The binder covers a surface of the target where acidic side chains lie beside aromatic and aliphatic ones, spread over helices, strands and loops. The target is a 4'-phosphopantetheinyl transferase domain-containing protein from Roseateles, possibly a single domain of it, and the binder is a nanobody. All structures and outcomes come from computation, not from experiment.

Target sequence: MNTSALMPVLFWPTEAVDPCASVFVLALRLDAALPRPQARAQLRTALRAALAARLRLPAEGITLNAAPGQTPRLEGPGISPSIGLSFSHEAGLSLAAVNLLGPVGLDVVRDETPPDWQAVAQDYLGPQVAAVLQAQEFPAAWAAHEARLKFHGQALSEWQAEMAQPPWLAACHCQALHLPPGWVGSLALPAGQQVPGAASV

Starting nanobody: QVQLQESGGGLVQAGGSLRLSCAASGFTFKSSAMGWYRQAPGKEREFVAWIFYDGSTKYADSVKGRFTISRDNAKNTVYLQMNSLKPEDTAVYYCARGIFFKRIKKIYWGQGTQVTVSS

In silico complex, binder last:
Amino acid sequence: MNTSALMPVLFWPTEAVDPCASVFVLALRLDAALPRPQARAQLRTALRAALAARLRLPAEGITLNAAPGQTPRLEGPGISPSIGLSFSHEAGLSLAAVNLLGPVGLDVVRDETPPDWQAVAQDYLGPQVAAVLQAQEFPAAWAAHEARLKFHGQALSEWQAEMAQPPWLAACHCQALHLPPGWVGSLALPAGQQVPGAASV
Amino acid sequence: QVQLQESGGGLVQAGGSLRLSCAASGFTFKSSAMGWYRQAPGKEREFVAWIFYDGSTKYADSVKGRFTISRDNAKNTVYLQMNSLKPEDTAVYYCARGIFFKRIKKIYWGQGTQVTVSS
Repeated sequence: MNTSALMPVLFWPTEAVDPCASVFVLALRLDAALPRPQARAQLRTALRAALAARLRLPAEGITLNAAPGQTPRLEGPGISPSIGLSFSHEAGLSLAAVNLLGPVGLDVVRDETPPDWQAVAQDYLGPQVAAVLQAQEFPAAWAAHEARLKFHGQALSEWQAEMAQPPWLAACHCQALHLPPGWVGSLALPAGQQVPGAASV
Repeated sequence: QVQLQESGGGLVQAGGSLRLSCAASGFTFKSSAMGWYRQAPGKEREFVAWIFYDGSTKYADSVKGRFTISRDNAKNTVYLQMNSLKPEDTAVYYCARGIFFKRIKKIYWGQGTQVTVSS
């Protein structure tokens, strides 16, 4: 029996952030043809509004620094430097994860297994994972891998032996996202941090 | 570990033909994009041809109609049949394996094999 819980995802603007949440995932459904820069701009606008509400701060005082290839950061009066951010974009769906308590990693992919998934798994997920992974499991495995990389602030690279070792592997845990059919996503949080939706059914 | 080993290069007169082979190991060949690039002296490495997992192909304009890429998944080998060779085809030819998934655009290279076309 599957006892895993899925991380709730809040579709903006219709769903509000829990005022007591230390972790949340915000999503925008966007036109699949929308260019990536416009998707980024809309997600940043939504995130600032959601953070202003959650933190009870003026939105104009919240500065988001998110250069491509760099870990996103929040700045501003009353904003802890330890707040973690992670963004992920797919055509038609853009997500932002916030961890008020520390680092976070997030990734979303289409629930579609590319024809070259075995080559990607071998070169990027490692030989142990690649040896046992089934095609239908690849999107989830990839999303979890990317989420762990983002949690660690690391760029995408080929598999390294360190990724199988406790300092890297055990620093975080991944939880699957609750997403509409056709999407798979993963959230990486610090080891020992409780997640919404982890309770038994 | 990805290994790509080219063979079949050499000296040929203009108008002649050569067939290059690339034996591959260390990855799942049938699921990979395979291709050929070339580098002439003093020039940047340039695209020649790709063949994808489904057998579809792509060619540089300069070689269309003269070069044919093919693959044999049972032998983990990709081929480049080069016909109607011209002196400007003189280059080191590199076997290539590509991964094109999301933001991954990674190309693994062989050691290269020299093709020289004399006039």

Numbering is sequential along each chain, not by an antibody scheme. At the start, binder Ser31 (CDR1) and Tyr53 (CDR2) rest against target Pro115, while CDR3 supplies most of the interface. Each step edits the baseline, the best nanobody so far.

The first step changes phenylalanine 101 to methionine and lysine 102 to methionine, both in CDR3, and predicted binding is reduced. In the baseline, Phe101 sits among target Pro114, Val120, Phe138 and Trp142, and Lys102 forms a salt bridge with target Glu90. The variant has no reliable pose, and either the lost ring or the lost charge could be responsible.

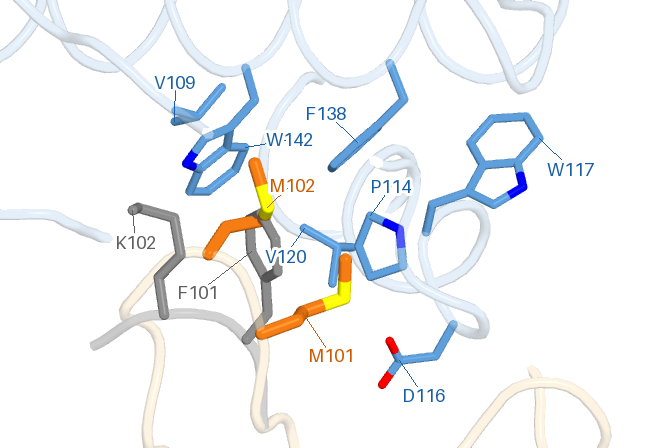
Methionines 101 and 102 near target Val109, Phe138 and Trp142, with old side chains gray, new ones orange and target residues blue. Throughout, dashed lines are the polar contacts of just the one model drawn; the text goes by what most predictions agree on, which may be fewer bonds.

With arginine 97 to alanine and phenylalanine 101 to leucine, both in CDR3, the design scores below the baseline. Arg97 only grazes target Ala119, so a poorer fit of leucine in the aromatic site is the likelier cause, though the edits are not separated and the new contacts are uncertain.

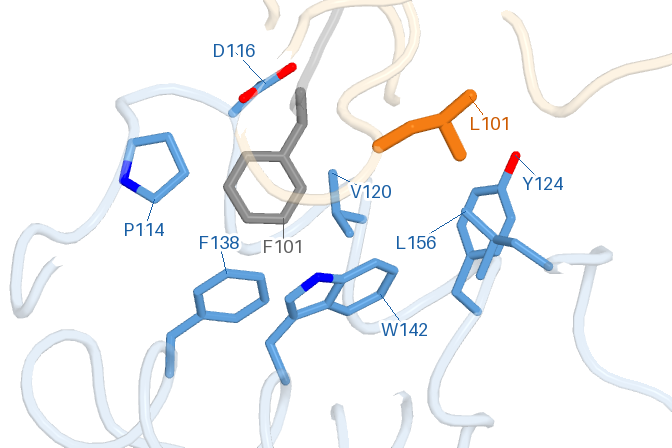
Phenylalanine 101 to leucine, with target Pro114, Val120, Phe138 and Trp142.

Changing serine 31 to asparagine in CDR1 improves predicted binding. Asn31 keeps the contact with target Pro115 and adds a hydrogen bond to its backbone, which the longer amide side chain presumably reaches more easily. The edit is carried forward.

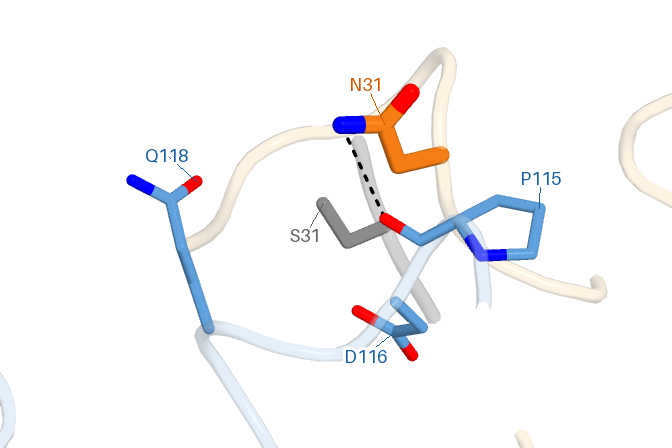
Serine 31 to asparagine, with target Pro115, Asp116 and Gln118.

Isoleucine 104 to valine in CDR3 leaves predicted binding essentially unchanged. The shorter side chain still meets target Tyr124 and Trp142 but loses Leu156, while binder Ser32 gains a hydrogen bond to target Asp116. These effects may offset each other, and the baseline keeps Ile104.

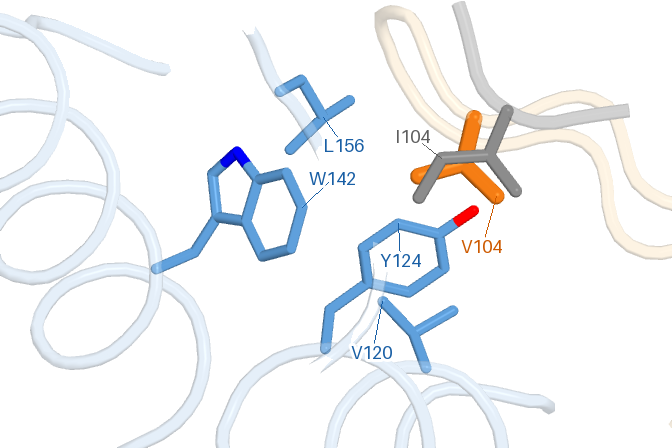
Isoleucine 104 to valine, with target Tyr124, Trp142 and Leu156.

After arginine 103 to histidine in CDR3, the nanobody is predicted to bind more weakly. Arg103 pairs with target Glu146 and lies along Leu156. Histidine, shorter and mostly neutral, probably cannot sustain that salt bridge, although the variant cannot be placed with confidence.

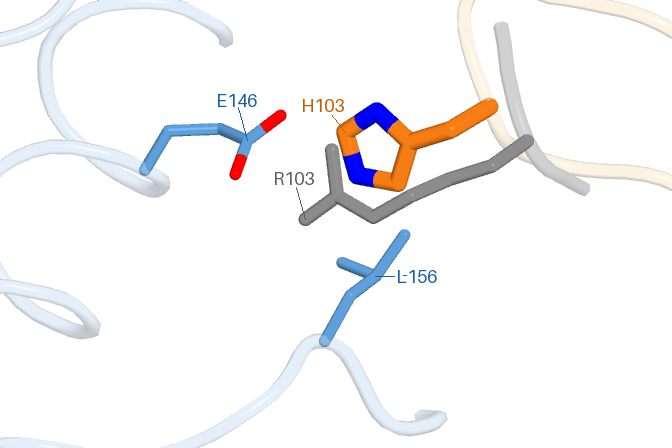
Arginine 103 to histidine, with target Glu146 and Leu156.

Lysine 106 to glutamine, also in CDR3, scores far below the baseline. Lys106 forms salt bridges with target Asp123 and Glu158, and no dependable pose emerges for the variant. Since glutamine is polar but neutral, the positive charge appears to matter here.

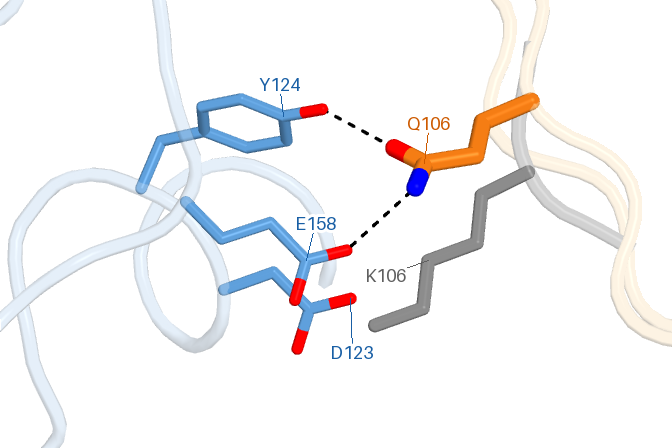
Lysine 106 to glutamine, with target Asp123, Tyr124 and Glu158.

The next step, threonine 28 to serine in CDR1, reduces predicted binding. Thr28 has only a marginal contact with target Gln118 and the variant's placement is uncertain, so the contacts do not explain the result.

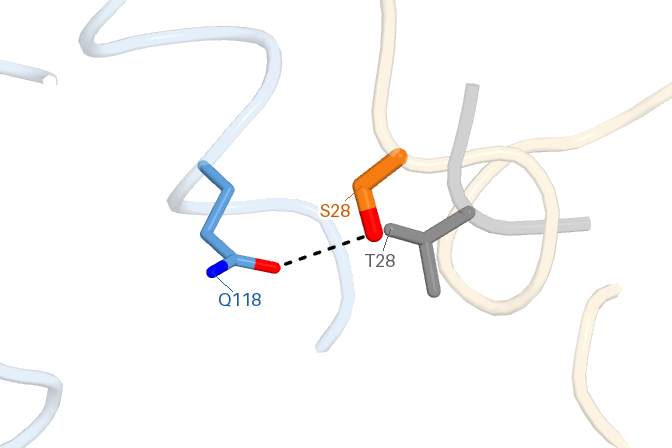
Threonine 28 to serine, with target Gln118.

Combining phenylalanine 101 to methionine with isoleucine 104 to leucine gives a design predicted to bind more weakly. Both original residues lie against target Trp142 and its hydrophobic neighbours. The replacements are also nonpolar, which suggests that shape matters too, but there is no trustworthy pose to confirm this.

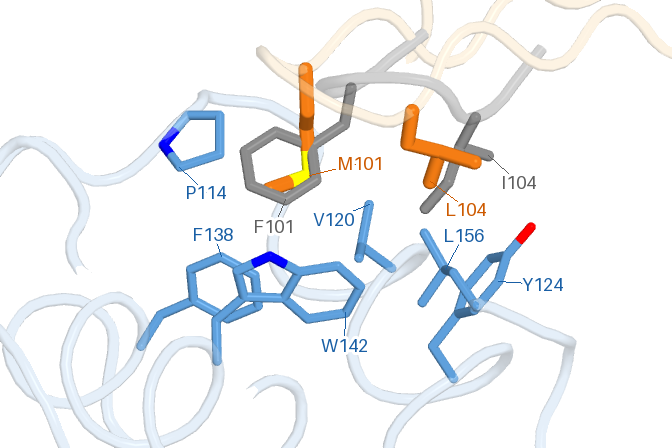
Methionine 101 and leucine 104, with target Val120, Tyr124, Phe138 and Trp142.

When the only edit is phenylalanine 101 to glutamine, predicted binding is greatly reduced. The new contacts are unresolved, but a polar amide is probably a poor substitute for a ring among target Pro114, Val120, Phe138 and Trp142.

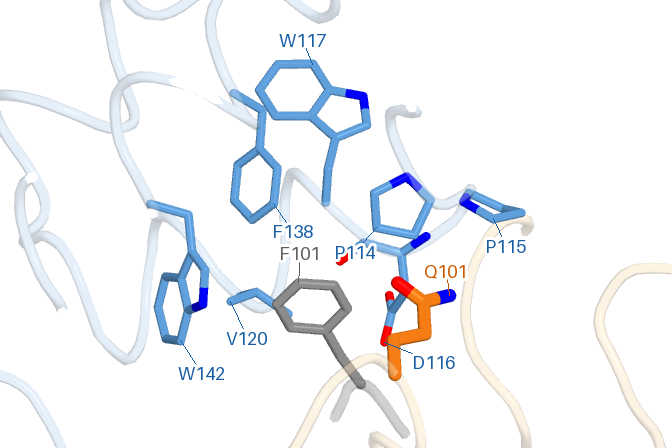
Phenylalanine 101 to glutamine, with target Pro114, Val120, Phe138 and Trp142.

Tyrosine 53 to phenylalanine in CDR2, together with arginine 103 to tryptophan, scores far below the baseline. Position 53 retains a ring that could meet target Pro115, whereas position 103 trades the charge facing target Glu146 for bulk. The latter looks more damaging, though the variant yields no clear pose.

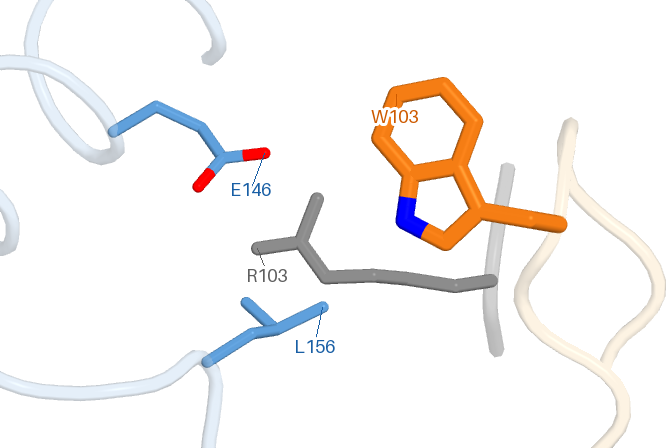
Arginine 103 to tryptophan, with target Glu146 and Leu156.

A design with asparagine 31 to tyrosine and isoleucine 104 to proline is predicted to bind much more weakly. It lacks the amide that bonds to the backbone of target Pro115, and proline may distort CDR3 where it meets target Tyr124 and Trp142. Its binding mode is uncertain, and neither edit can be singled out.

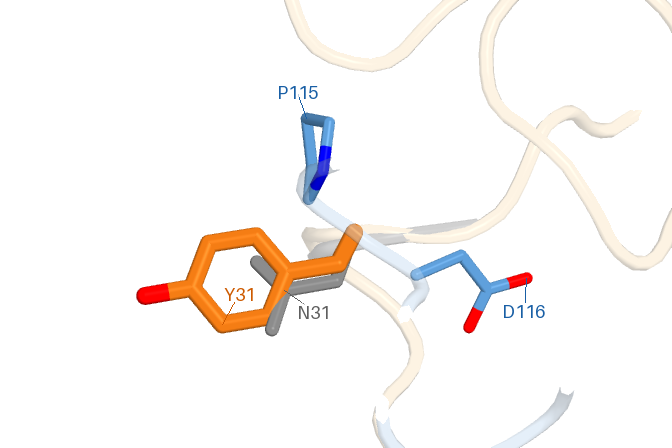
Asparagine 31 to tyrosine, laid onto the earlier design's pose, with target Pro115 and Asp116.

Tyrosine 53 to aspartate with arginine 103 to methionine sharply reduces predicted binding. The edits remove the ring on target Pro115 and the partner of target Glu146. No firm pose results, but a shift toward negative charge plausibly suits this acidic surface badly.

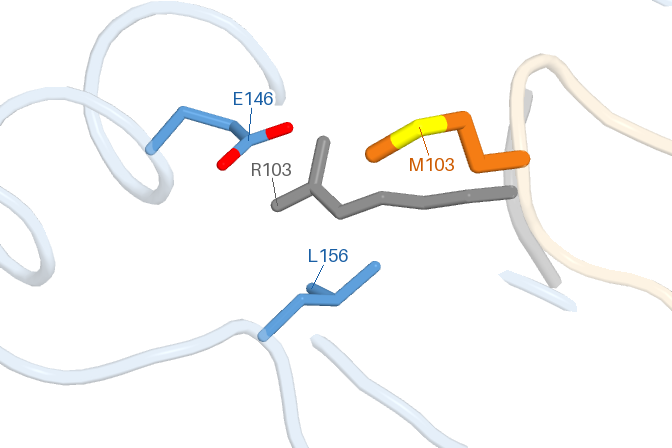
Arginine 103 to methionine, with target Glu146 and Leu156.

With lysine 106 to tyrosine and tyrosine 108 to phenylalanine, both in CDR3, the variant scores below the baseline. Before the edits, Lys106 pairs with target Asp123 and Glu158, and Tyr108 hydrogen bonds to Asp123. Afterwards the nanobody sits differently: Tyr106 contacts target Trp142 and Leu156 and hydrogen bonds to Glu146, while Phe108 meets target Tyr124 and Leu156. These contacts apparently do not make up for the lost polar network.

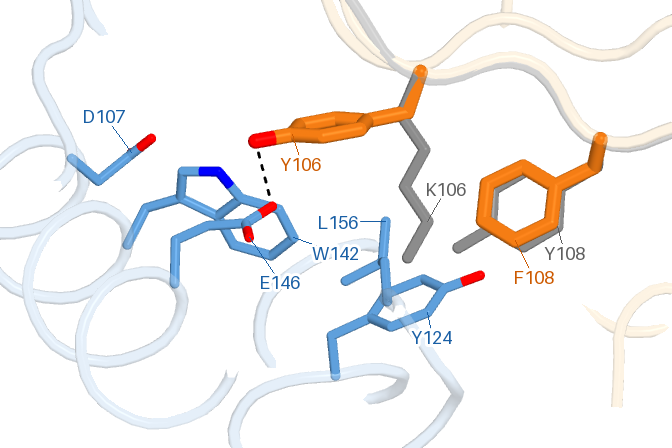
Tyrosine 106 and phenylalanine 108, with the old binder laid onto the new pose near target Tyr124, Trp142, Glu146 and Leu156.

For threonine 28 to glycine plus arginine 103 to leucine, predicted binding is greatly reduced. Leucine cannot form the salt bridge to target Glu146, and glycine may loosen CDR1 near target Gln118. Both explanations are tentative, as the complex is not modelled reliably.

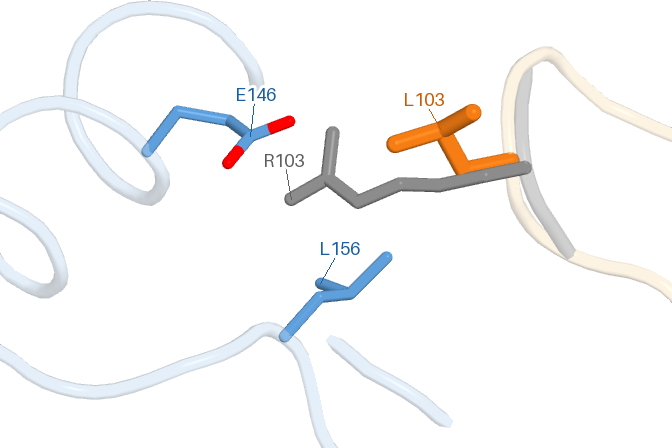
Arginine 103 to leucine, with target Glu146 and Leu156.

A design with phenylalanine 101 to tyrosine and lysine 102 to arginine is predicted to bind more tightly. Tyr101 keeps the hydrophobic partners of phenylalanine. Where Lys102 pairs only with target Glu90, Arg102 also forms salt bridges with Asp107 and Glu146, hydrogen bonds to the backbone of Val108 and rests on Val109. Its broad guanidinium group may explain the gain, but the edits are not tested apart. Both enter the baseline.

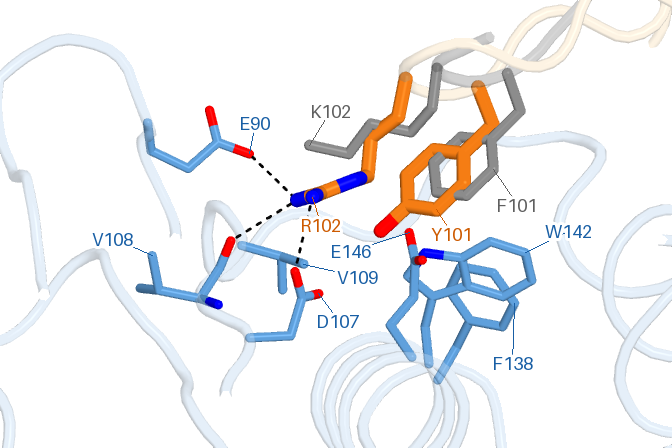
Tyrosine 101 and arginine 102, with target Glu90, Asp107, Val108, Trp142 and Glu146.

Changing arginine 102 to leucine and arginine 103 to leucine puts the design far below this new baseline. Neither leucine can pair with the cluster of target Glu90, Asp107 and Glu146, which probably explains why no convincing pose is found.

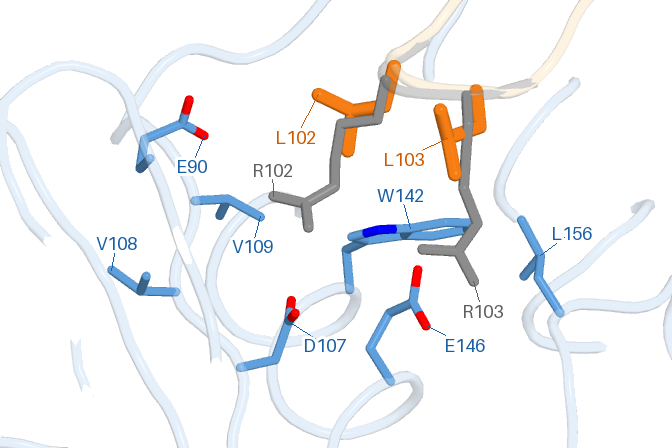
Leucines 102 and 103, with target Glu90, Asp107, Glu146 and Leu156.

With serine 32 to alanine in CDR1 and lysine 105 to arginine in CDR3, predicted binding is improved. Position 32 only brushes target Asp116 before and after, and neither side chain at 105 holds a steady target contact, so their contacts do not account for the gain. Both edits are kept.

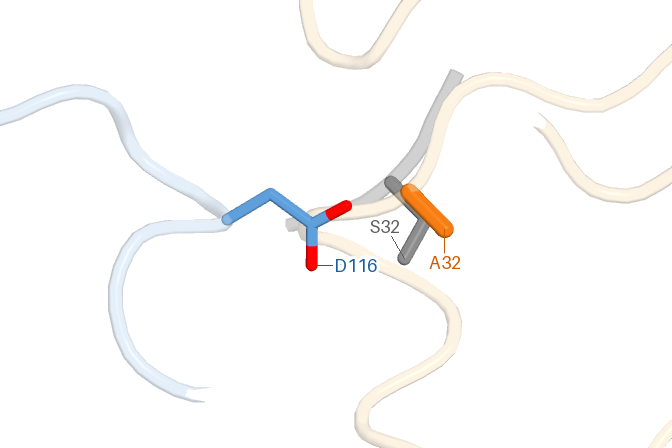
Serine 32 to alanine, with target Asp116.

The best design overall carries Asn31, Ala32, Tyr101, Arg102 and Arg105. It scores far above the start, and its interface is predicted with moderate confidence. In this model Arg102 retains target Asp107, Val108 and Val109 but not the salt bridges to Glu90 and Glu146, which are therefore less certain. Binder Arg97 now pairs with target Asp116, and binder Ile99 lies against target Ala119.

Final nanobody: QVQLQESGGGLVQAGGSLRLSCAASGFTFKNAAMGWYRQAPGKEREFVAWIFYDGSTKYADSVKGRFTISRDNAKNTVYLQMNSLKPEDTAVYYCARGIFYRRIRKIYWGQGTQVTVSS

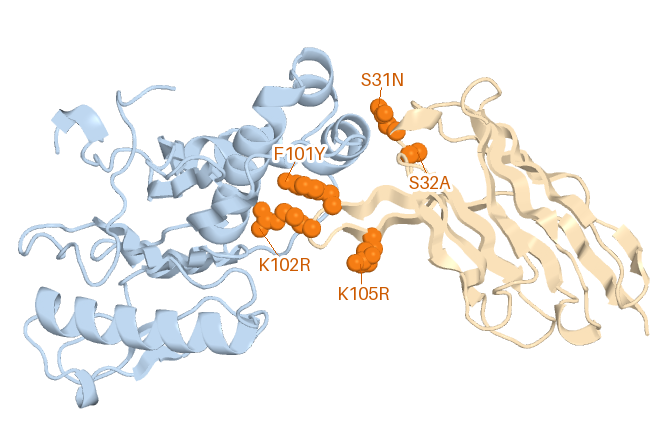
The final complex, with the target pale blue, the binder pale orange and side chains that differ from the start as orange spheres.

For this target, the predictions favor a CDR3 that combines hydrophobic packing with positive charge. They favor an aromatic ring at 101 against target Phe138 and Trp142, and isoleucine or valine at 104 against target Tyr124 and Trp142. Around these, the preferred design sets Arg102 against target Asp107, Arg103 against Glu146 and Lys106 between Asp123 and Glu158, with Tyr108 also bonding to Asp123. In CDR1, asparagine at 31 is favored for reaching the backbone of target Pro115, and threonine is preferred to serine at 28. The predictions argue against nonaromatic residues at 101, especially polar glutamine, and against neutral replacements at 103 or 106. On the evidence of combined edits only, they also disfavor a neutral residue at 102, proline at 104 and aspartate at 53.